Antibody Fv design against a RelE/ParE family toxin

The target, a type II toxin-antitoxin system toxin from Verrucomicrobiota: MREIVFYESDLGNKPVEEFLDNLDPAPRAKVVRTLELLRAQHIVPSKFWQKLSGTNLWELRVEYAGNIYRLLAATAKGNRVILVHGFQKKSQKTPRQDMEIAEQRQKGYLQTHGYL

The starting Fv: VH: QVQLQQSDAELVKPGASVKISCKASGYERKSHRDHWAKQKPEQGLEWIGYIFWKSDPTKYNEKFKGKATLTADKSSSTAYMQLNSLTSEDSAVYFCKRYKEDHWGQGTTLTVSS VL: DIQMTQSPASLSVSVGETVTITCRASENTGGEDAWYQQKQGKSPQLLVYAGSKKPDGVPSRFSGSGSGTQYSLKINSLQSEDFGSYYCQHGLFGPRTFGGGTRLEIK

Structure prediction before any mutation:
């Protein structure tokens, strides 16, 4: 069983919670349900949960009504999954920009919490 | 509303040590991190470090390692910064700030003079 | 460490003008940029966090923007009480360094 943790900044910014709060109710409900699968299930199908090649990040992928919602996560001791960035595929943002944000937040989280 | 009260201005000789306090009063939120900054006259702010009141390590700006030591007393809601081996370069106003809200102490003026 | 390069170092402007102050980070700060106002002899006060969010009580004429390594603070229709110094700061990791500051003076 995994512990799902949401990244929070020094001044209380919670970007993944905000991303989820800005989704329409139906896609948000599916993302939340998929997070529950990730939390509770020992084995999660790779179509929902993959390690990103060349990184220390994982990605939760959720498809709804032709849209793909992505949550980037770091892992840590104690089966923790730290959600660091959320975005939607339909945006014109490049994967590099989203990856960089996630990697920087991962570095910040690990440094601040001292769990490594 | 939390207010941060810092200790009074200090006039000290070179080579001495000083311990500046930052006490929270009023209704306290469950912030776990206090930051410290230095400001020389007519100069900008310089970040010194922070202390968590939990088990997380204290973090320092490399420039202040060995110069500053941050501690906290949870029972009195007071954070401390000790500055050692004082020189005239340490003469400045020192601020504490408590997270997650923007609560700053009023500043403590330190003058190091022979 | 992440360094914050703030510009301009000073501005001389009149009441009613619009001012933009910029801050460049040496590395991507993940949107974790803050702006502070400091009046002479006073403690700093937070104006903007997370690049664009404002605490309660900050006037609507102040706005923050930017992402990645580039951040700005804009003051629309400057008021007489807005003169003072402004600092950016990152809140991501390592030393939480400040920018060098901007002194905003009356023309």
């Amino acid at each position: 069983m995994r512990e799902i943790v949401f990244y929070e900044s020094d001044l209380g910014n919670k970007p993944v919670e905000e991303f989820l709060d800005n989704l329409d109710p139906a896609p948000r409900a599916k993302v939340v349900r998929t997070l529950e699968l990730l939390r509770a299930q020992h084995i999660v199908p790779s179509k929902f949960w993959q390690k990103l090649s060349g990184t220390n990040l994982w990605e939760l992928r959720v498809e709804y009504a032709g849209n793909i919602y992505r949550l980037l996560a770091a892992t840590a001791k104690g089966n923790r999954v730290i959600l660091v960035h959320g975005f939607q595929k339909k945006s014109q943002k490049t994967p590099r920009q989203d990856m960089e944000i996630a990697e920087q937040r991962q570095k910040g989280y690990l440094q601040t919490h001292g769990y490594l | 509303q939390v207010q941060l009260q810092q200790s009074d201005a200090e006039l000290v000789k070179p080579g001495a040590s000083v311990k500046i306090s930052c006490k929270a009063s009023g209704y306290e939120r469950k912030s776990h991190r206090d930051h410290w900054a230095k400001q020389k006259p007519e100069q900008g702010l310089e970040w010194i470090g922070y202390i968590f009141w939990k088990s997380d390590p204290t973090k320092y700006n490399e420039k202040f390692k060995g110069k500053a030591t941050l501690t906290a007393d949870k029972s009195s809601s007071t954070a401390y910064m000790q500055l050692n081996s004082l020189t005239s370069e340490d003469s400045a106003v020192y601020f504490c700030k408590r997270y997650k809200e923007d609560h700053w102490g009023q500043g403590t003026t330190l003058t190091v003079s022979s | 460490d992440i360094q914050m390069t703030q510009s301009p170092a000073s501005l001389s402007v009149s009441v009613g003008e619009t001012v933009t102050i910029t801050c460049r980070a040496s590395e991507n700060t993940g949107g974790e940029d803050a702006w502070y106002q400091q009046k002479q002899g006073k403690s700093p006060q937070l104006l903007v966090y997370a690049g664009s969010k404002k605490p309660d009580g900050v006037p609507s004429r102040f706005s923050g923007s930017g992402s990645g390594t580039q951040y700005s603070l804009k003051i629309n229709s400057l008021q007489s009480e807005d003169f003072g110094s402004y600092y950016c700061q990152h809140g991501l990791f390592g030393p939480r360094t400040f920018g060098g500051g901007t002194r905003l003076e009356i023309k």

The site joins a target loop, running from Y7 to N13, with a helix that presents E100, Q104, R105, K107, G108, Q111 and T112. Both antibody chains reach the loop, which offers acidic E8 and D10 and hydrophobic L11, while CDR-L1 and CDR-L3 cover much of the helix. Binder residues are marked heavy or light and numbered sequentially along each chain, and unmarked residues are the target's. All structures here are modelled, and effects on binding are predicted from them rather than measured.

1. Light E32N removes the charge from a CDR-L1 glutamate that hydrogen-bonds to S9 and N13. The mutant is a far poorer predicted binder than the starting design, which remains the incumbent. The Fv docks differently, with the asparagine only grazing F6, so the glutamate probably helps orient it on the target loop.

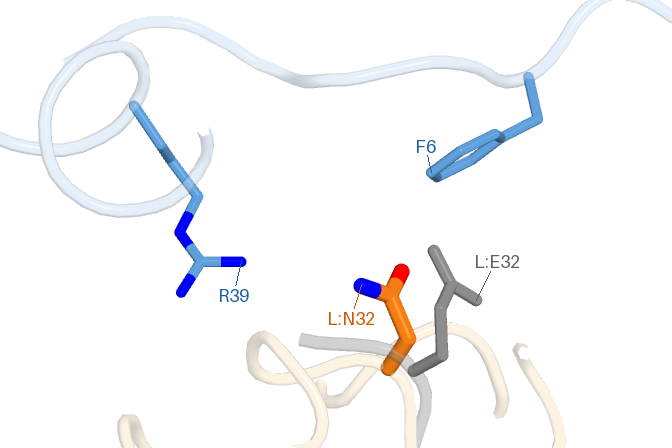
Light E32N near target F6 and R39, with the old binder overlaid on the mutant's pose, the old side chain gray, the new one orange and target residues blue. Here and below, any dashes link polar atoms that lie close in one sampled model; the text follows the consensus of the predictions, so the two can differ.

2. Heavy H35R/light L92N replaces a CDR-H1 histidine that just reaches D10 and a CDR-L3 leucine lying against Q104 and R105. The pair is expected to reduce affinity. The arginine forms a salt bridge with D10, and the asparagine hydrogen-bonds to Y7 and the Q104 backbone, but light N28 loses its backbone hydrogen bond with Q104. The polar contacts may not repay the lost hydrophobic packing, though either substitution could be responsible.

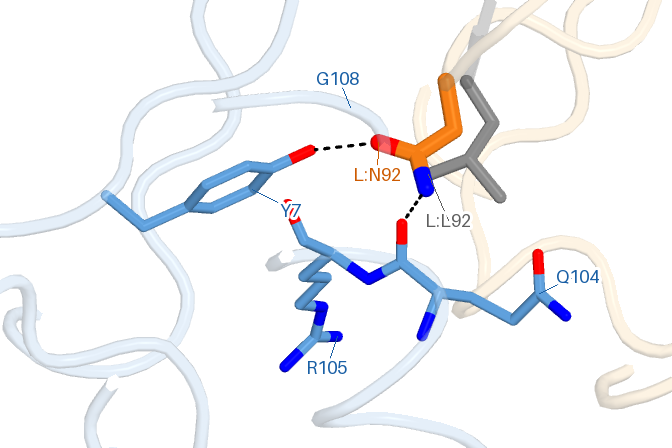
Light L92N with target Y7, Q104, R105 and G108.

3. Heavy Y99S/light G91A changes a CDR-H3 tyrosine resting on D10 and L11 and a CDR-L3 glycine at the edge of D10. This is a poorer predicted binder. The alanine now presses on D10, while the serine hardly reaches it and leaves L11. Losing the ring's cover over the loop plausibly costs more than a methyl group adds.

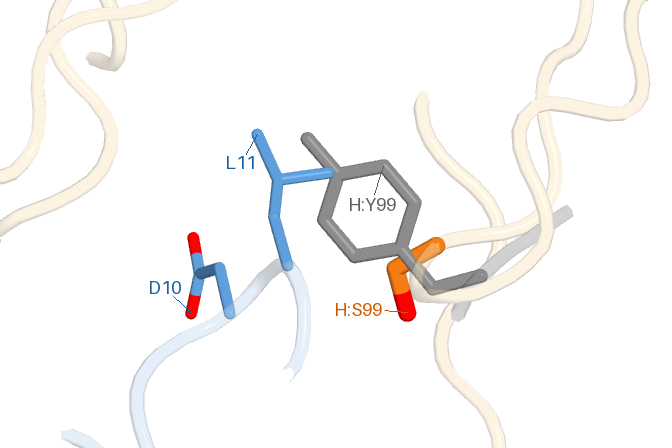
Heavy Y99S beside target D10 and L11.

4. Heavy R33E reverses the charge of a CDR-H1 residue that forms a salt bridge with D10. The substitution is expected to enhance affinity, and the mutant becomes the incumbent. The glutamate sits close to D10, where like charges would ordinarily repel, so the contacts do not explain the gain.

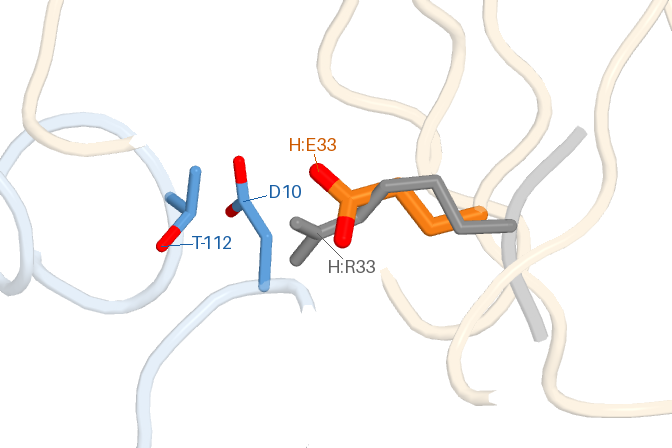
Heavy R33E with target D10 and T112.

5. Heavy F52H/light G94L alters a CDR-H2 phenylalanine that lies on H113 in the incumbent and a CDR-L3 glycine with a backbone hydrogen bond to Q111. The result is a better predicted binder, and both substitutions are carried forward. The histidine makes no lasting contact, whereas the leucine keeps the backbone bond and adds packing against Q111. Light E27 also gains a salt bridge with K107, and light N28 and light E32 settle against Q104 and N13, respectively. A closer light-chain fit is the likely reason, although neither substitution is tested alone.

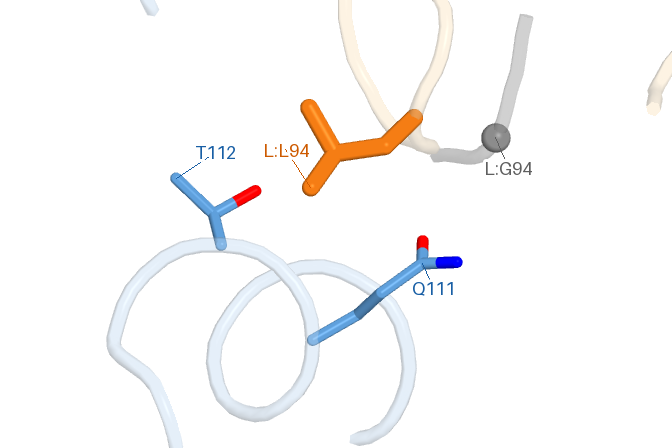
Light G94L beside target Q111 and T112.

6. Heavy W53L/K100P replaces a CDR-H2 tryptophan with no consistent target contact and a CDR-H3 lysine that lies against E8 and forms a salt bridge with it. Predicted affinity is about the same, and the incumbent stays. The leucine is also out of contact, and the proline only skims D10, L11 and G12. Light L94 replaces heavy Y50 against T112. The E8 salt bridge appears dispensable.

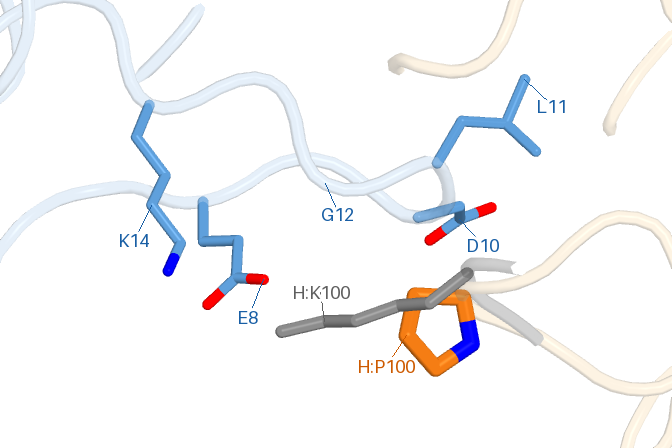
Heavy K100P with target E8, D10, L11, G12 and K14.

7. Light G30H adds a side chain to a CDR-L1 glycine that has a backbone hydrogen bond to R105. It is expected to reduce affinity sharply. No reliable pose emerges, so the new contacts are unknown. Glycine may allow a close approach to the helix, or a loop shape, that histidine makes difficult.

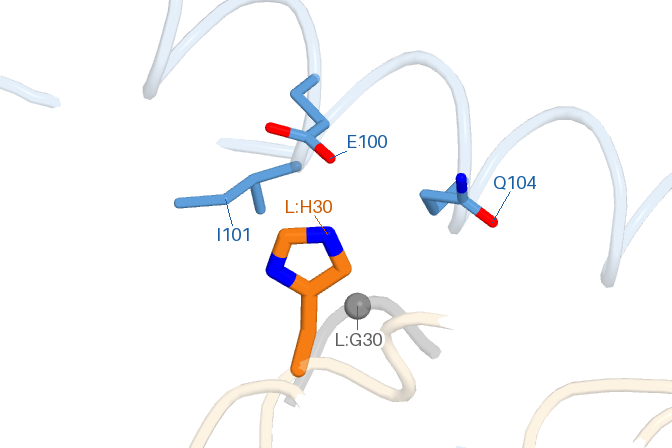
Light G30H near target E100, I101 and Q104.

8. Light E32L/R96P removes the glutamate bonded to S9 and N13, along with a CDR-L3 arginine that pairs with D10 and hydrogen-bonds to T112. The mutant is a much poorer predicted binder and cannot be placed on the target with confidence. Neither new side chain can make those polar bonds, and proline may also distort CDR-L3, but the effects cannot be separated.

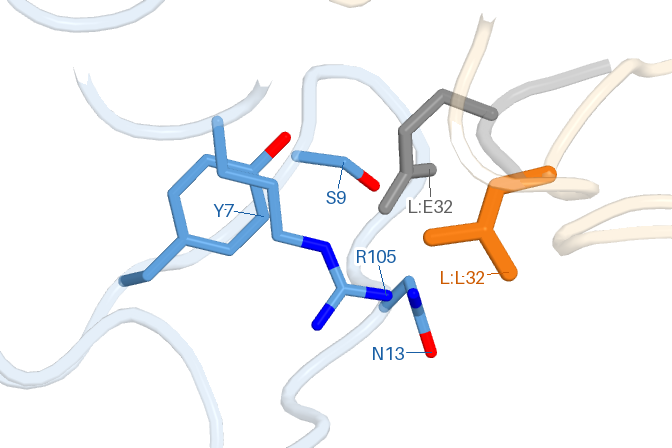
Light E32L overlaid on the earlier design's pose, with target Y7, S9, N13 and R105.

9. Light L94H exchanges the leucine that holds Q111 through packing and a backbone hydrogen bond. Affinity is expected to fall. Histidine keeps both contacts, and light N28 gains a hydrogen bond to E100. However, light E27 loses its salt bridge with K107, and packing is lost between light N28 and Q104 and between heavy Y50 and T112. The rigid, more polar ring may shift how the Fv sits along the helix.

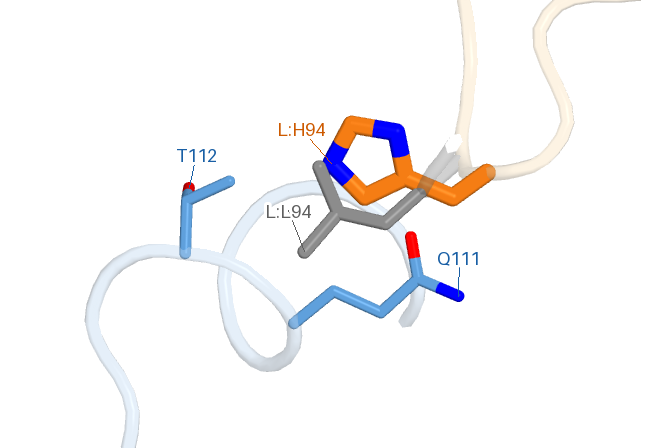
Light L94H beside target Q111 and T112.

10. Light E32N/K53Y changes two partners of N13: the glutamate that also bonds to S9, and a CDR-L2 lysine that also forms a salt bridge with E18. A large reduction in affinity is expected, and the modelled pose is too uncertain to read. Light E32N was already very costly alone in mutant 1, so this says little about the tyrosine.

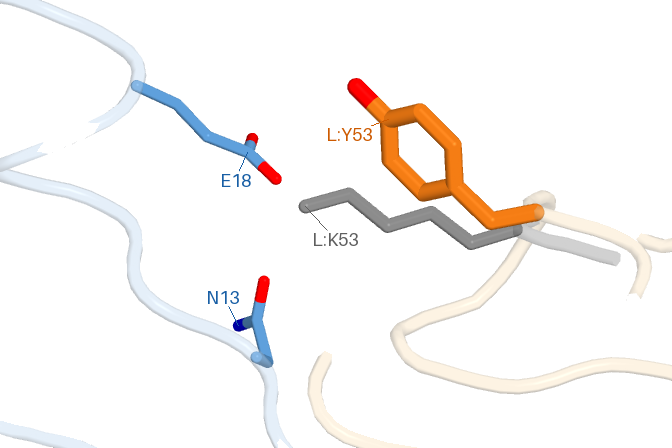
Light K53Y overlaid on the earlier design's pose, with target N13 and E18.

11. Light E32D/L92I shortens the acid that bonds to S9 and N13 and swaps the leucine on Q104 and R105 for its isomer. This mutant is a better predicted binder and becomes the incumbent. The aspartate gives up the hydrogen bonds and merely brushes S9, while the isoleucine keeps both helix contacts. Light L94 takes over from heavy Y50 against T112. The contacts do not show which substitution helps, but the contrast with asparagine suggests that negative charge at light 32 matters more than those bonds.

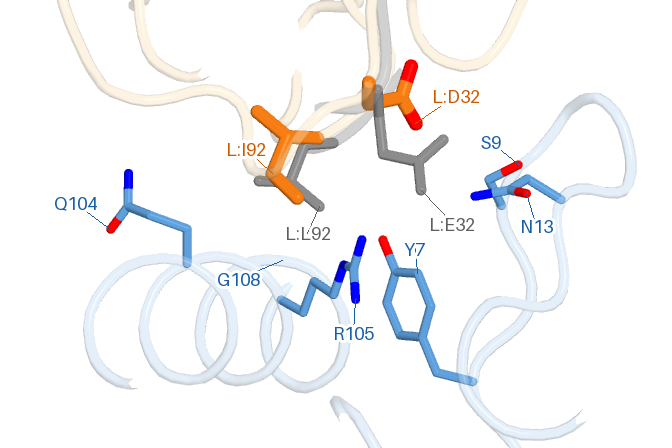
Light E32D/L92I with target Y7, S9, N13, Q104, R105 and G108.

12. Heavy Y99L/light Y49F replaces the CDR-H3 tyrosine resting on D10 and a framework tyrosine covering L11 and N13. Predicted binding is essentially unchanged, so neither substitution is kept. Each new side chain touches the same residues as the old one, suggesting that these positions supply packing and have little need of a hydroxyl.

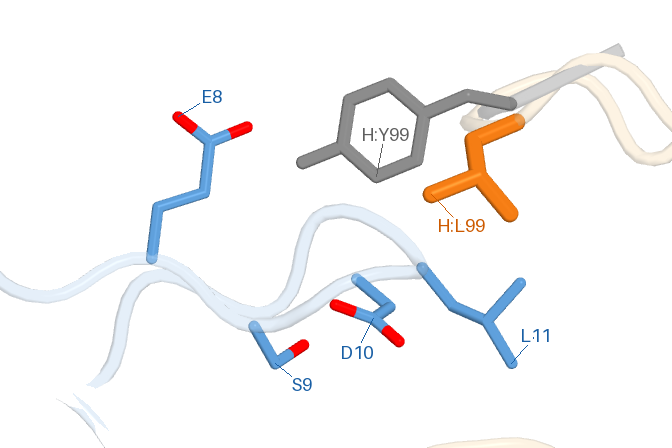
Heavy Y99L with target E8, S9, D10 and L11.

13. Light G30H/F93V changes the glycine bonded to R105 and a CDR-L3 phenylalanine that spans Q104, K107 and G108. Together they make a poorer predicted binder. The histidine retains the backbone bond and leans on I101 and Q104, but the valine reaches only K107. Light N28 leaves Q104 and light L46 leaves L11, while the heavy chain gains packing on S9, D10 and T112. The histidine may displace light N28, and valine is probably too short to stand in for the ring.

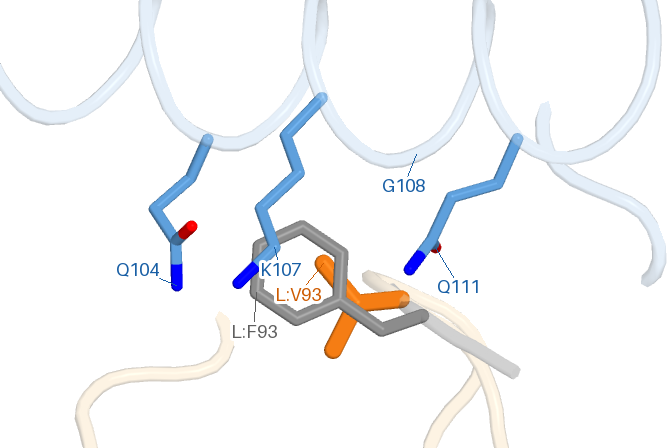
Light F93V with target Q104, K107, G108 and Q111.

14. Heavy K100G strips away the lysine side chain paired with E8. The mutant is a comparable predicted binder, and the incumbent is retained. Glycine makes only a glancing contact with D10. As in mutant 6, the salt bridge seems to add little, perhaps because water solvates the two charges about as well.

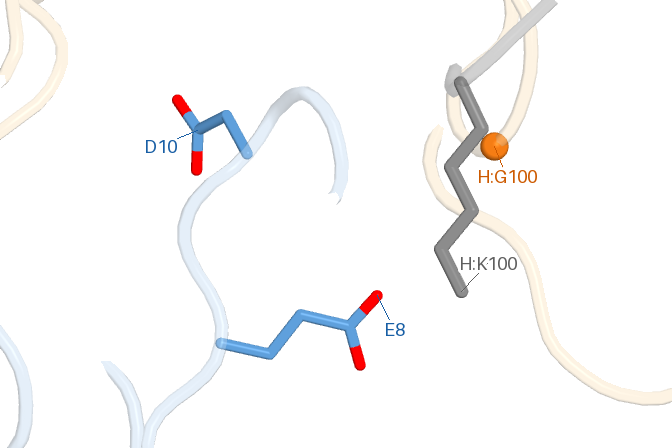
Heavy K100G beside target E8 and D10.

15. Heavy Y50N/light D32E replaces a CDR-H2 tyrosine at the fringe of T112 and the aspartate that brushes S9. Little change in affinity is expected, and the incumbent stands. The asparagine has no stable contact, while the glutamate recovers its hydrogen bonds to S9 and N13. T112 gains a hydrogen bond from light R96 and loses its packing with light L94. Either acid appears acceptable at light 32, although the heavy substitution could mask a difference.

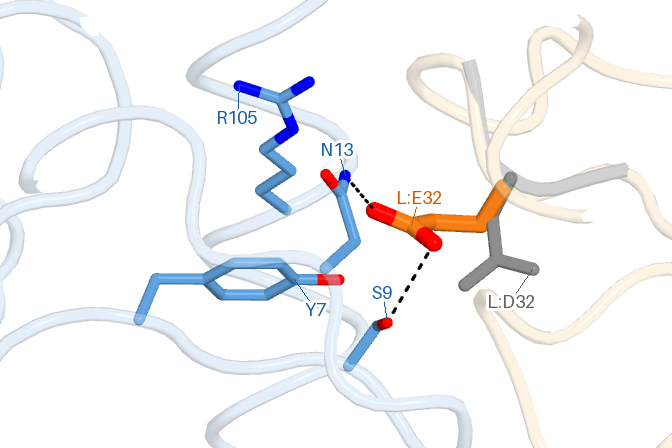
Light D32E with target Y7, S9, N13 and R105.

16. Light G30H/L94V alters the glycine bonded to R105 and the leucine that bonds to Q111 and covers Q111 and T112. The outcome is a far poorer predicted binder, with no dependable pose. The histidine could account for this, given mutant 7, so the effect of valine is unknown. Why the same histidine accompanies a smaller loss in mutant 13 is unclear.

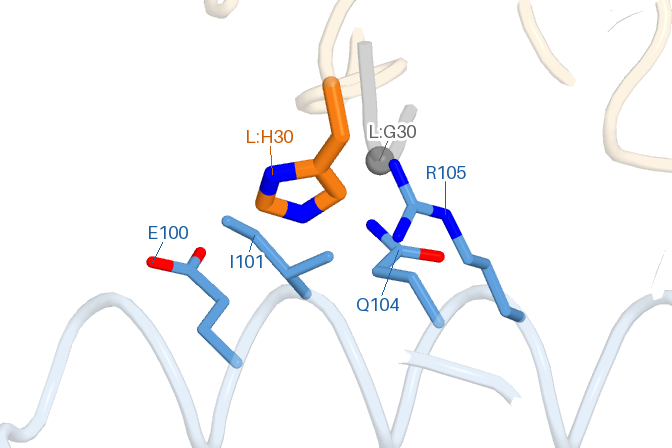
Light G30H with target E100, I101, Q104 and R105.

17. Light G30F/F93V puts an aromatic ring in place of the glycine bonded to R105 and removes the one spanning Q104, K107 and G108. The combination is expected to reduce affinity. The new phenylalanine lies on E100, I101 and Q104 without the R105 bond, and the valine again touches only K107. Light D32 engages S9 and N13 and heavy Y50 meets T112, but light N28 loses Q104 and light L46 loses L11. The parallel with mutant 13 suggests that bulk at light 30, the smaller residue at light 93, or both unsettle the light chain.

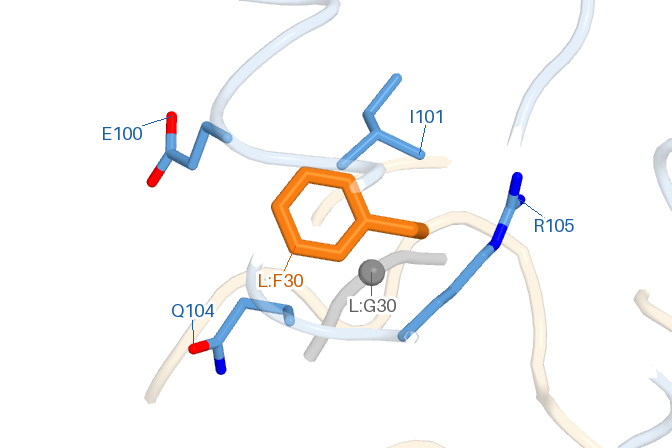
Light G30F with target E100, I101, Q104 and R105.

The best design is mutant 11, which carries heavy R33E/F52H and light E32D/L92I/G94L. It is a far better predicted binder than the start, and its interface is modelled with confidence.

Its sequence: VH: QVQLQQSDAELVKPGASVKISCKASGYERKSHEDHWAKQKPEQGLEWIGYIHWKSDPTKYNEKFKGKATLTADKSSSTAYMQLNSLTSEDSAVYFCKRYKEDHWGQGTTLTVSS VL: DIQMTQSPASLSVSVGETVTITCRASENTGGDDAWYQQKQGKSPQLLVYAGSKKPDGVPSRFSGSGSGTQYSLKINSLQSEDFGSYYCQHGIFLPRTFGGGTRLEIK

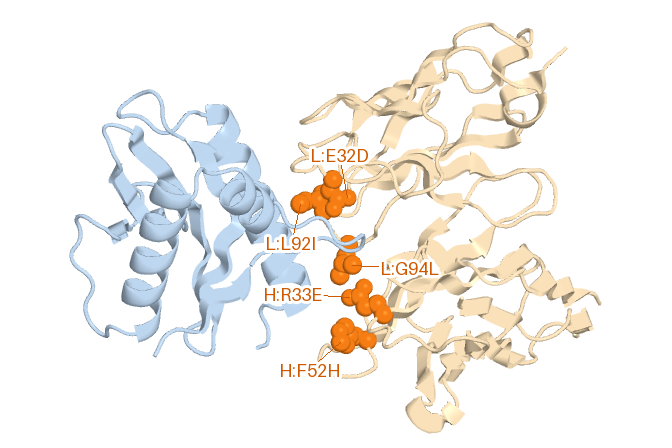
The final complex, with the target pale blue, the binder pale orange and side chains that differ from the start as orange spheres.

The predictions favor an interface carried mainly by the light chain. Along the helix from Q104 to T112, they favor hydrophobic CDR-L3 side chains: light I92, light F93 and light L94. Histidine is poorer than leucine at light 94, while the evidence against asparagine at light 92 and valine at light 93 comes only from paired substitutions. Light N28 and light G30 add backbone hydrogen bonds to Q104 and R105, and every mutant with a bulky residue at light 30 is a poorer predicted binder.

At the target loop, the predictions favor aspartate or glutamate at light 32, and every mutant lacking that charge fares much worse. The best design also keeps light L46 and light Y49 over L11, light K53 on N13 and E18, and light R96 on D10, though none is tested alone. Heavy 99 seems to need the bulk of tyrosine or leucine, whereas heavy 100 tolerates losing its charge. Extra positive charge near D10 is not favored: glutamate is preferred to arginine at heavy 33, and the mutant with arginine at heavy 35 is a poorer predicted binder despite its new salt bridge.